Nanobody designs against an Mrr domain-containing protein

The target is a restriction endonuclease type IV Mrr domain-containing protein from unclassified Acidobacteriota, possibly just one domain of it.

Target sequence: MLTAAVIGTYGEVHATAWLRANGWRCYRNTQLPGATDIEAAAGTRSLLVQVKTAIWPNFPASLSGEEKRSIVARANRNQKEAWLAQLQINREGALVGSITWTKLN

Starting nanobody, numbered sequentially along the chain: QVQLQESGGGLVQAGGSLRLSCAASAALANAKTMGWYRQAPGKERAAAAAANRGGTINAADSVKGRFTISRDNAKNTVYLQMNSLKPEDTAVYYCAASLIDYGDFDYWGQGTQVTVSS

The predicted pose of the binder on its target:
Amino acid sequence: MLTAAVIGTYGEVHATAWLRANGWRCYRNTQLPGATDIEAAAGTRSLLVQVKTAIWPNFPASLSGEEKRSIVARANRNQKEAWLAQLQINREGALVGSITWTKLN
Amino acid sequence: QVQLQESGGGLVQAGGSLRLSCAASAALANAKTMGWYRQAPGKERAAAAAANRGGTINAADSVKGRFTISRDNAKNTVYLQMNSLKPEDTAVYYCAASLIDYGDFDYWGQGTQVTVSS
Repeated sequence: MLTAAVIGTYGEVHATAWLRANGWRCYRNTQLPGATDIEAAAGTRSLLVQVKTAIWPNFPASLSGEEKRSIVARANRNQKEAWLAQLQINREGALVGSITWTKLN
Repeated sequence: QVQLQESGGGLVQAGGSLRLSCAASAALANAKTMGWYRQAPGKERAAAAAANRGGTINAADSVKGRFTISRDNAKNTVYLQMNSLKPEDTAVYYCAASLIDYGDFDYWGQGTQVTVSS
């Protein structure tokens, strides 16, 4: 049985791997856990990314209004893009299908 | 009382169709996700299809194009329309429900047998 924390960690790993494979430098968030799972940059673009992950065949959650407001406010304040990544894993932690990316601001 | 009750199983010839129904008790009216799992003889139970309340579905590759999951939120019921049945579809089919997004399914029916003869 995978815990919520382990499921979230797998999702962050997959989203980070996708970003790096697509030319983004990903930065470890040095703040305590908050509204943003990943920070990334490529050229002039900078991203704040929130990740929601589910065990297939269940579905990744949407953002709550509070979560969305928090990431969007921080992104706007720092002139960055806010993004949601939603994905599914199997019980071994491997990605099932592709990641759905949604721009929030 | 938390309950899931499957119906509609039975014996069918290969190429045939069956429609499974699963009625959920009122305690599961808020289920975020409902789905169908199956367990063939000697195999582990595996997901066949699932649907959230908004109508988004997931289906295993082995049943895509042949099985259609649908959900009636007002009746708190989920259906599995199974077409073009094959002997390999022979299994006990279980209805399952999750009250939360993302995780494992926590509630299970007793199962209904589907047997597909060649």

All structures and binding outcomes here are computed predictions, and none comes from a laboratory measurement.

1. How does the starting nanobody fare with Ala50→Pro + Asn52→Arg + Gly103→Thr? In CDR2, Ala50 rests on target Pro57 and Asn52 on target Phe59, while the backbone of Gly103 in CDR3 hydrogen-bonds to target Asn58. Predicted binding is far weaker. No reliable pose emerges, so the cause is uncertain, though proline may distort the strand carrying position 50.

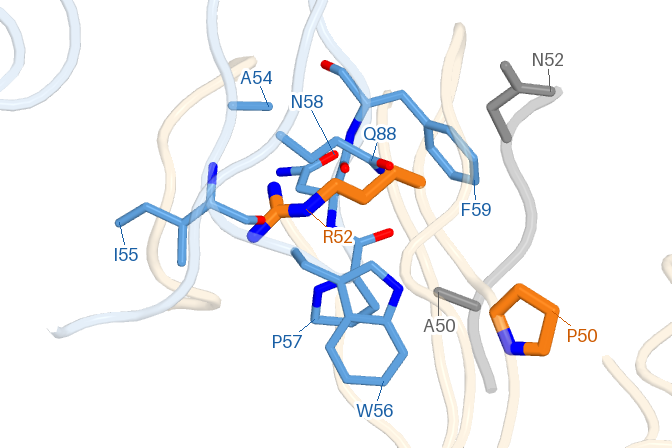
Ala50→Pro and Asn52→Arg are overlaid on the earlier pose near target Pro57 and Phe59, with old side chains gray, new ones orange and target residues blue. Only one of the repeated predictions is pictured each time, with dashes for its possible hydrogen bonds; the text goes by what most predictions agree on, which may be fewer bonds.

2. What does Thr33→Ala + Thr56→Lys + Ile57→Thr + Asp104→Glu do to the starting nanobody? Thr33 in CDR1 hydrogen-bonds to target Asn58. It also touches target Phe59, as does Thr56 and, faintly, Ile57. Asp104 forms a salt bridge with target Arg91. Computed binding goes up, making this the best design so far. Ala33 gives up its hydrogen bond, Lys56 still meets target Phe59, and Glu104 lies against target Ile55 and Arg91. Nearby, binder Ala50 and Asp101 gain contacts with target Phe59, while Tyr102 loses a backbone bond to it. Glutamate's longer reach may help, but the swaps cannot be credited separately.

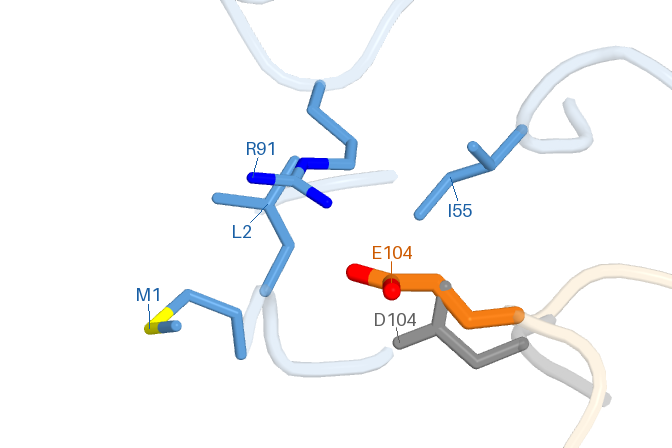
Asp104→Glu is shown with target Met1, Leu2, Ile55 and Arg91.

3. What follows from Ala50→Pro + Gly103→Leu + Glu104→Lys? Ala50 touches target Pro57 and Phe59, Gly103 bonds to target Asn58, and Glu104 meets target Ile55 and Arg91. The design scores far below design 2 and has no dependable pose. Lysine would put a positive charge beside the target's arginine, one plausible cause among several.

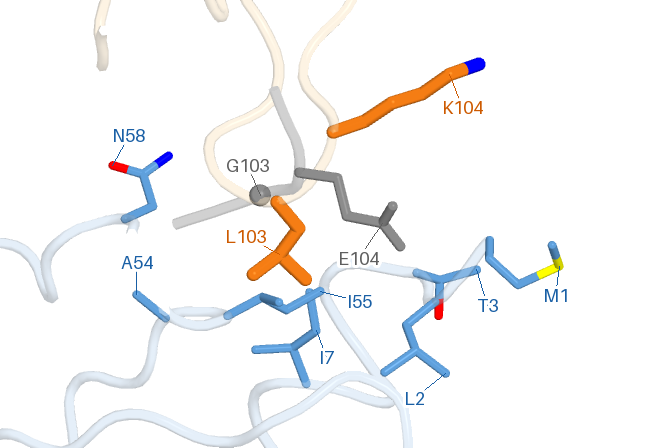
Gly103→Leu and Glu104→Lys are overlaid on the earlier pose near target Met1, Ile55 and Asn58.

4. How does Ala33→Pro + Asp101→Thr + Gly103→Arg compare with design 2? Ala33 touches target Phe59. Asp101 contacts target Ala61 and, through its backbone, target Asn58 and Phe59; Gly103 also bonds to target Asn58. The calculation disfavors the design. Pro33 reaches target Asn58 and Arg103 keeps the backbone bond, but Thr101 only grazes the target and binder Ser98 loses its bond to target Asn58. CDR3 probably sits less snugly.

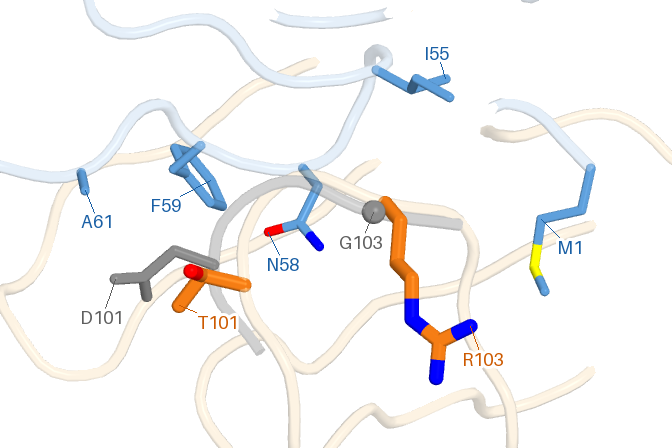
Asp101→Thr and Gly103→Arg appear with target Asn58, Phe59 and Ala61.

5. What happens with Ala51→Tyr + Gly103→Ser? Ala51 only brushes target Phe59, and Gly103 bonds to target Asn58. The design underperforms design 2 in silico by a wide margin. Both contacts persist, so they do not explain the drop. Position 51 usually points into a nanobody's core, where tyrosine may not fit.

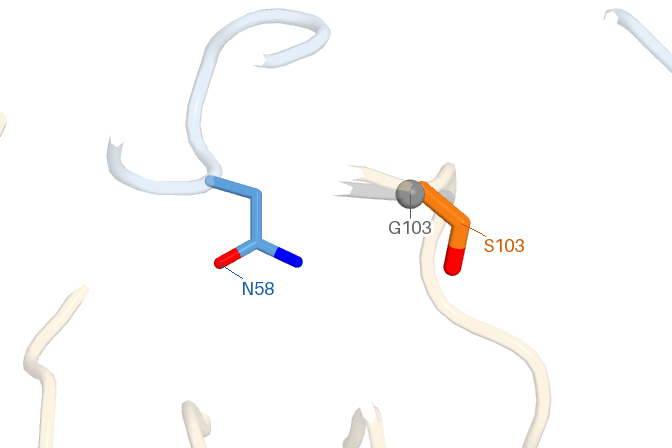
Gly103→Ser is shown beside target Asn58.

6. Where does Ala50→Phe + Lys56→Val + Ala59→Leu land? Ala50 sits against target Pro57 and Phe59, Lys56 touches target Phe59, and Ala59 skims target Trp56. Predicted binding is weaker than for design 2. The new residues keep those partners, but framework Tyr37 loses target Pro57 and Glu104 loses target Ile55. A ring at position 50 may nudge the target away.

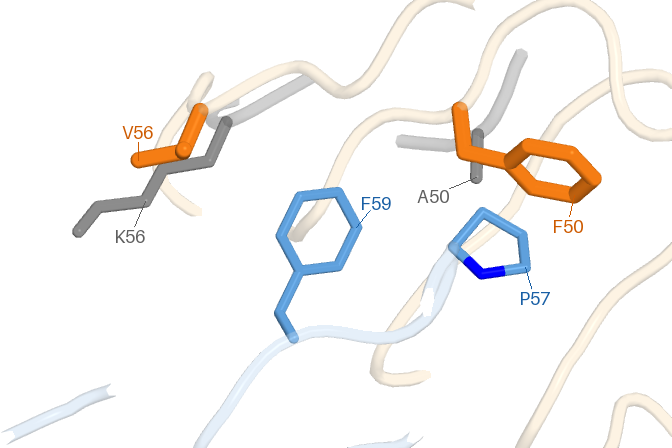
Ala50→Phe and Lys56→Val are drawn with target Pro57 and Phe59.

7. What is the effect of Ala50→Asp + Ala51→Arg? Ala50 contacts target Pro57 and Phe59, and Ala51 barely reaches the latter. Computed binding falls far below that of design 2, and the nanobody cannot be placed with confidence. Burying aspartate against nonpolar rings is likely costly, and arginine may crowd position 51.

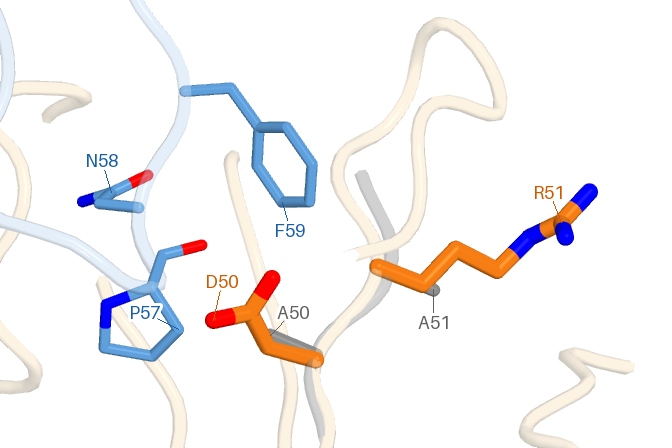
Ala50→Asp and Ala51→Arg are overlaid on the earlier pose near target Pro57, Asn58 and Phe59.

8. How does Thr57→Asn + Asn58→Gln + Tyr102→Asn perform? Thr57 grazes target Phe59. Binder Asn58 touches target Trp56 and Phe59 and hydrogen-bonds to the backbone of target Pro57. Tyr102 covers target Ala4, Ile7 and Ala54 and pairs backbones with target Ile55. The design scores well below design 2. Gln58 gains a bond to target Gln88 but leaves target Trp56, while Asn102 keeps the backbone pairing but loses target Ala4 and Ile7. Lost nonpolar contact is a likely cost.

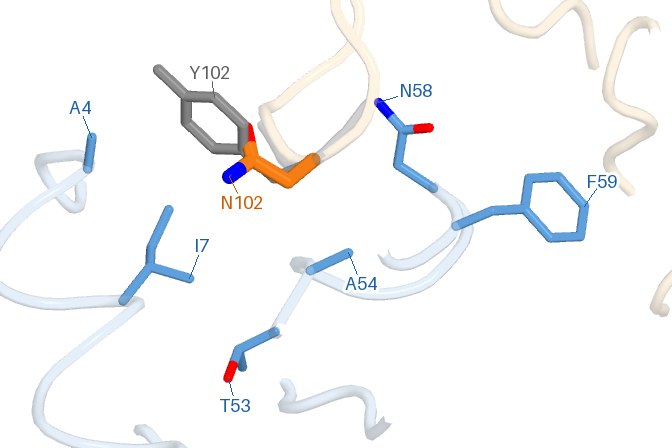
Tyr102→Asn is shown with target Ala4, Ile7 and Ala54.

9. What comes of Ala50→Leu + Ala59→Gly + Asp101→Lys + Phe105→Pro? Ala50 meets target Pro57 and Phe59, and Ala59 skims target Trp56. Asp101 contacts target Asn58, Phe59 and Ala61, and Phe105 lies on target Pro57 and Asn58. The calculation strongly prefers design 2. With no trustworthy pose, the cause is unclear, though proline removes an aromatic ring and may bend CDR3.

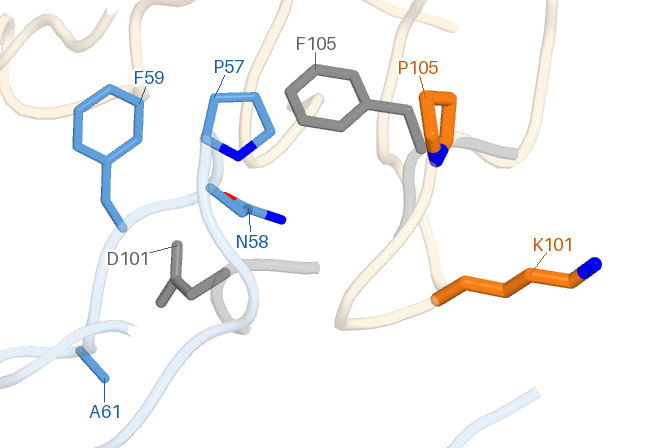
Asp101→Lys and Phe105→Pro are overlaid on the earlier pose near target Pro57, Asn58 and Ala61.

10. How does Lys56→Arg + Ser98→Ala + Ile100→Thr fare? Lys56 touches target Phe59, while Ser98 and the backbone of Ile100 hydrogen-bond to target Asn58. The design outperforms design 2 in silico and becomes the best design so far. Arg56 stays on target Phe59 and Thr100 keeps the backbone bond. Ala98 loses its bond, as Asp101 does its backbone bonds, and Tyr102 leaves target Ala54. The contacts offer no clear reason for the gain, though arginine's flat, charged tip may suit an aromatic ring.

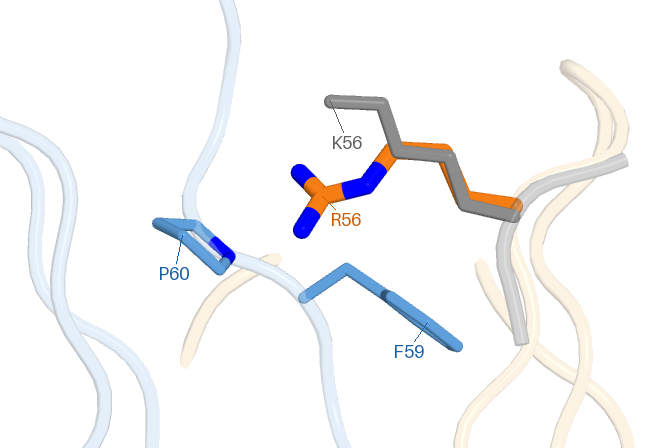
Lys56→Arg appears with target Phe59 and Pro60.

11. What does Ala51→Phe + Asn58→Thr + Thr100→His + Asp101→Tyr do? Ala51 brushes target Phe59, and binder Asn58 engages target Trp56, Pro57 and Phe59. Thr100 bonds to target Asn58, and Asp101 touches target Ala61. Predicted binding is much weaker than for design 10, with no credible pose. Bulk at position 51 is again a suspect, as is threonine's shorter polar reach at 58.

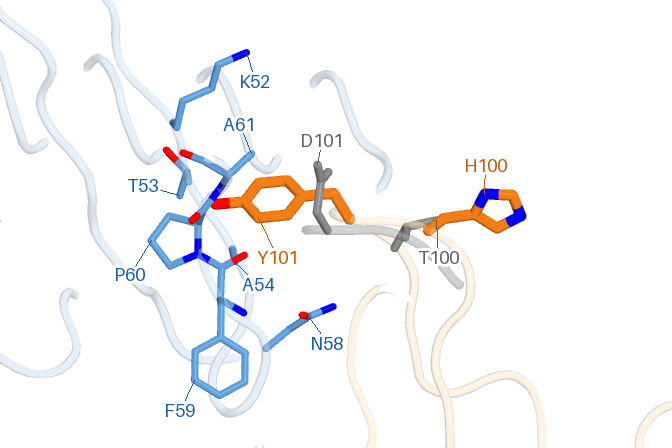
Asp101→Tyr and Thr100→His are overlaid on the earlier pose near target Asn58, Phe59 and Ala61.

12. What is the result of Ala33→Thr + Gly103→Ser? Ala33 touches target Phe59, and Gly103 bonds to target Asn58. Computed binding goes down from design 10. Thr33 restores a hydrogen bond to target Asn58, Ser103 keeps its own, and Asp101 and Tyr102 regain contacts. However, Ala50 loses target Phe59 and Phe105 loses target Asn58. Threonine may crowd its neighbors, or CDR3 may need glycine's flexibility.

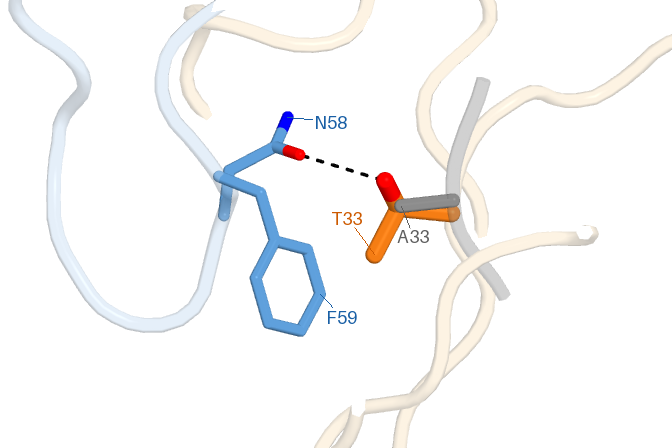
Ala33→Thr is shown with target Asn58 and Phe59.

13. How does Asn52→Leu + Arg56→Val + Glu104→Val turn out? Asn52 and Arg56 both contact target Phe59, while Glu104 touches target Ile55 and forms a salt bridge with target Arg91. The design scores far below design 10 and yields no reliable pose. Valine cannot form that salt bridge, which may account for part of the loss.

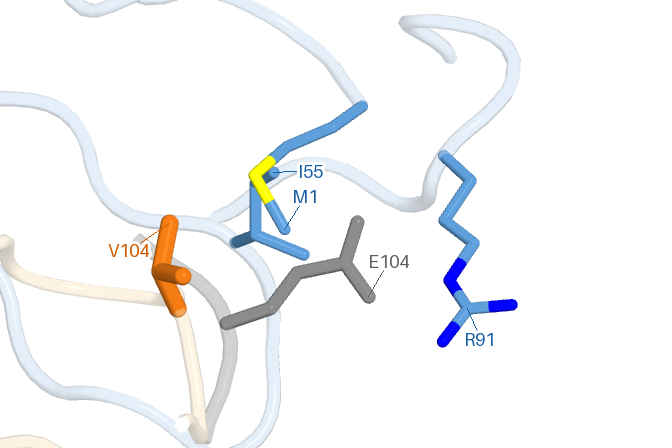
Glu104→Val is overlaid on the earlier pose near target Met1, Ile55 and Arg91.

14. What happens with Ala33→Thr + Arg56→Thr? Both outgoing residues lie against target Phe59. The design is disfavored by the calculation relative to design 10. Both threonines keep that contact, Thr33 bonds to target Asn58, and Tyr102 regains target Ala54. Yet binder Asn58 loses target Trp56 and Phe105 loses target Asn58. As in design 12, the added bond may not make up for a shifted fit.

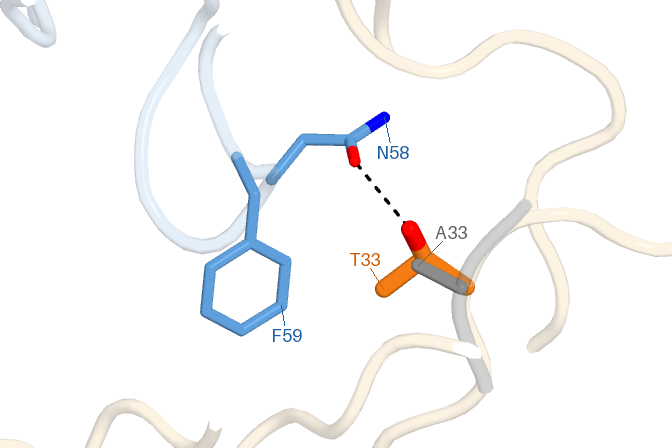
Ala33→Thr is drawn beside target Asn58 and Phe59.

15. Where does Asn58→His + Phe105→Tyr stand against design 10? Binder Asn58 touches target Trp56 and Phe59 and bonds to the backbone of target Pro57, while Phe105 lies on target Pro57 and Asn58. Computed binding drops sharply. Tyr105 keeps the same partners. His58 bonds to target Gln88 but gives up the backbone bond and target Trp56, suggesting that asparagine's shape suits this spot better.

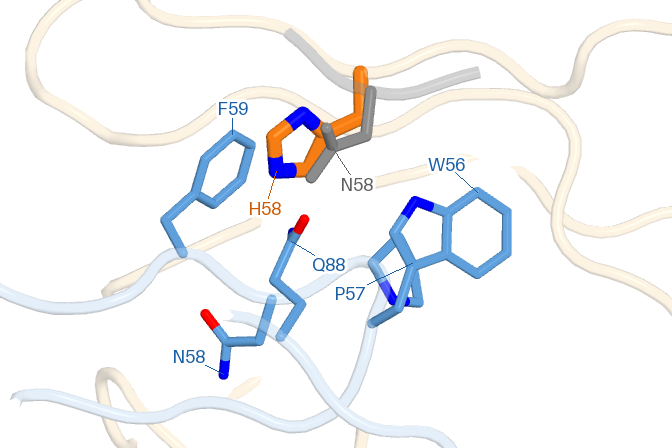
Asn58→His is shown with target Trp56, Pro57, Phe59 and Gln88.

16. What follows from Ala59→Phe + Ala98→Thr? Ala59 only skims target Trp56, and Ala98 barely reaches target Asn58. Predicted binding is stronger than for design 10, so this is now the best design so far. Both new residues remain marginal contacts, while Glu104 gains target Met1. Any benefit is probably indirect, and the contacts do not show which swap supplies it.

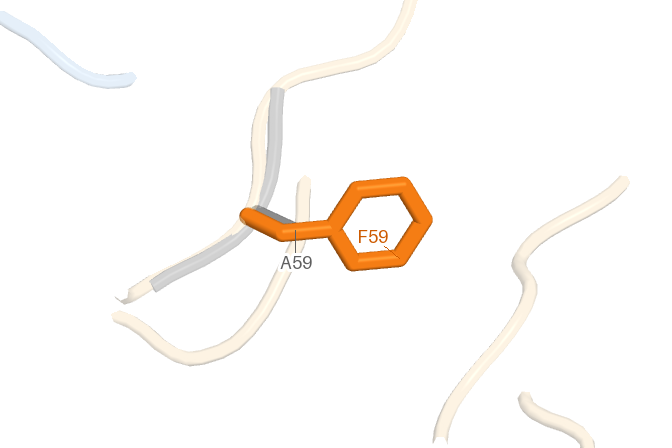
Ala59→Phe is shown on the binder, with no target residue close enough to draw.

17. How does Arg56→Gln + Asp101→Phe + Tyr102→Glu + Phe105→Arg perform? Arg56 touches target Phe59, and Asp101 target Ala61. Tyr102 covers target Ala4 and Ile7 and pairs backbones with target Ile55, while Phe105 meets target Pro57 and Asn58. The design badly underperforms design 16 in silico, with no dependable pose. Charges replacing the aromatic rings probably suit these largely nonpolar surfaces poorly.

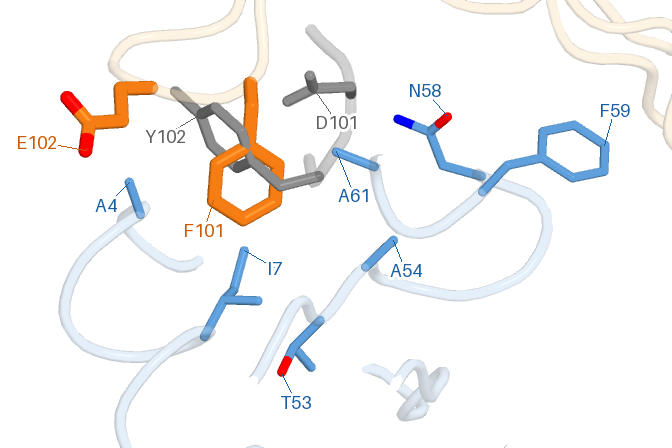
Tyr102→Glu and Asp101→Phe are overlaid on the earlier pose near target Ala4, Ile7 and Ala61.

18. What is the effect of Arg56→Leu + Asn58→Tyr? Both outgoing residues touch target Phe59, and binder Asn58 also meets target Trp56 and bonds to the backbone of target Pro57. The design scores far below design 16 and cannot be placed reliably. Tyrosine likely cannot reproduce asparagine's compact fit, though leucine may contribute too.

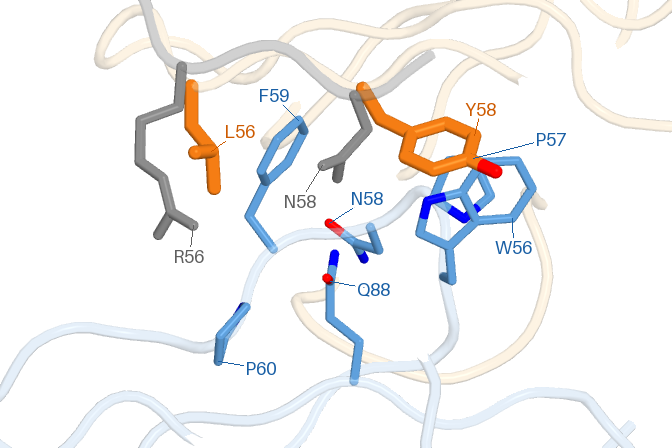
Asn58→Tyr and Arg56→Leu are overlaid on the earlier pose near target Trp56, Pro57 and Phe59.

19. What comes of Thr57→Asp + Tyr102→Met + Gly103→Asn? Thr57 grazes target Phe59, Tyr102 engages target Ala4, Ile7 and Ile55, and Gly103 bonds to target Asn58. Predicted binding is far weaker than for design 16, and no convincing pose appears. Losing both the ring and the flexible glycine may unsettle CDR3.

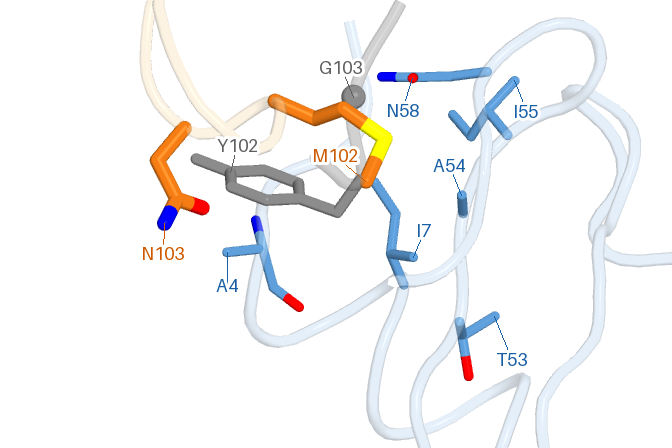
Tyr102→Met and Gly103→Asn are overlaid on the earlier pose near target Ala4, Ile7 and Asn58.

Design 16 is the best overall, scoring far above the start with a confidently predicted interface. Its net swaps are Thr33→Ala + Thr56→Arg + Ile57→Thr + Ala59→Phe + Ser98→Thr + Ile100→Thr + Asp104→Glu.

Final nanobody: QVQLQESGGGLVQAGGSLRLSCAASAALANAKAMGWYRQAPGKERAAAAAANRGGRTNFADSVKGRFTISRDNAKNTVYLQMNSLKPEDTAVYYCAATLTDYGEFDYWGQGTQVTVSS

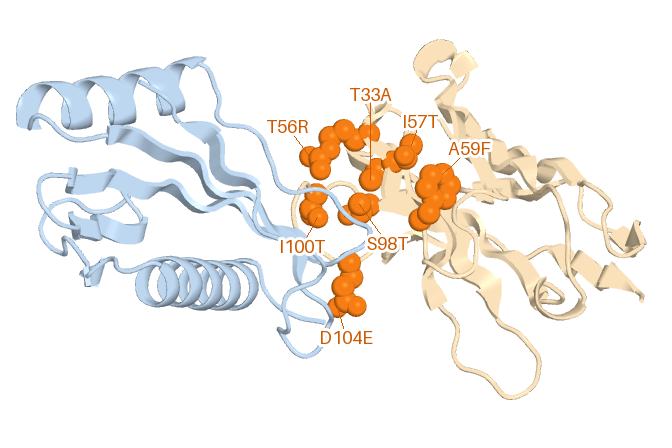
The final complex shows the target in pale blue, the binder in pale orange and side chains that differ from the start as orange spheres.

The predictions favor a binder that cradles the target loop from Trp56 to Phe59. On the binder, that means small alanines at 33 and 50, framework Tyr37 and Ala47 against target Pro57, Asn52 and a long, positive Arg56 against target Phe59, and asparagine at 58 to bond to the target's backbone. In CDR3, they favor backbone bonds from Thr100 and Gly103 to target Asn58, Asp101 beside target Ala61, aromatic Tyr102 on the target's helical Ala4 and Ile7, acidic Glu104 facing target Arg91, and Phe105 on target Pro57. Binder Phe59 and Thr98 are favored as a pair, despite little direct contact.

The calculations disfavor designs with bulk, charge or proline at binder position 50, large residues at 51, or no acid at 104. The same holds for every design that replaces binder Asn52, Asn58, Asp101, Tyr102, Gly103 or Phe105. Because swaps always come in groups, these preferences are inferences, but they suggest that preserving the fit around the target loop matters more than adding hydrogen bonds.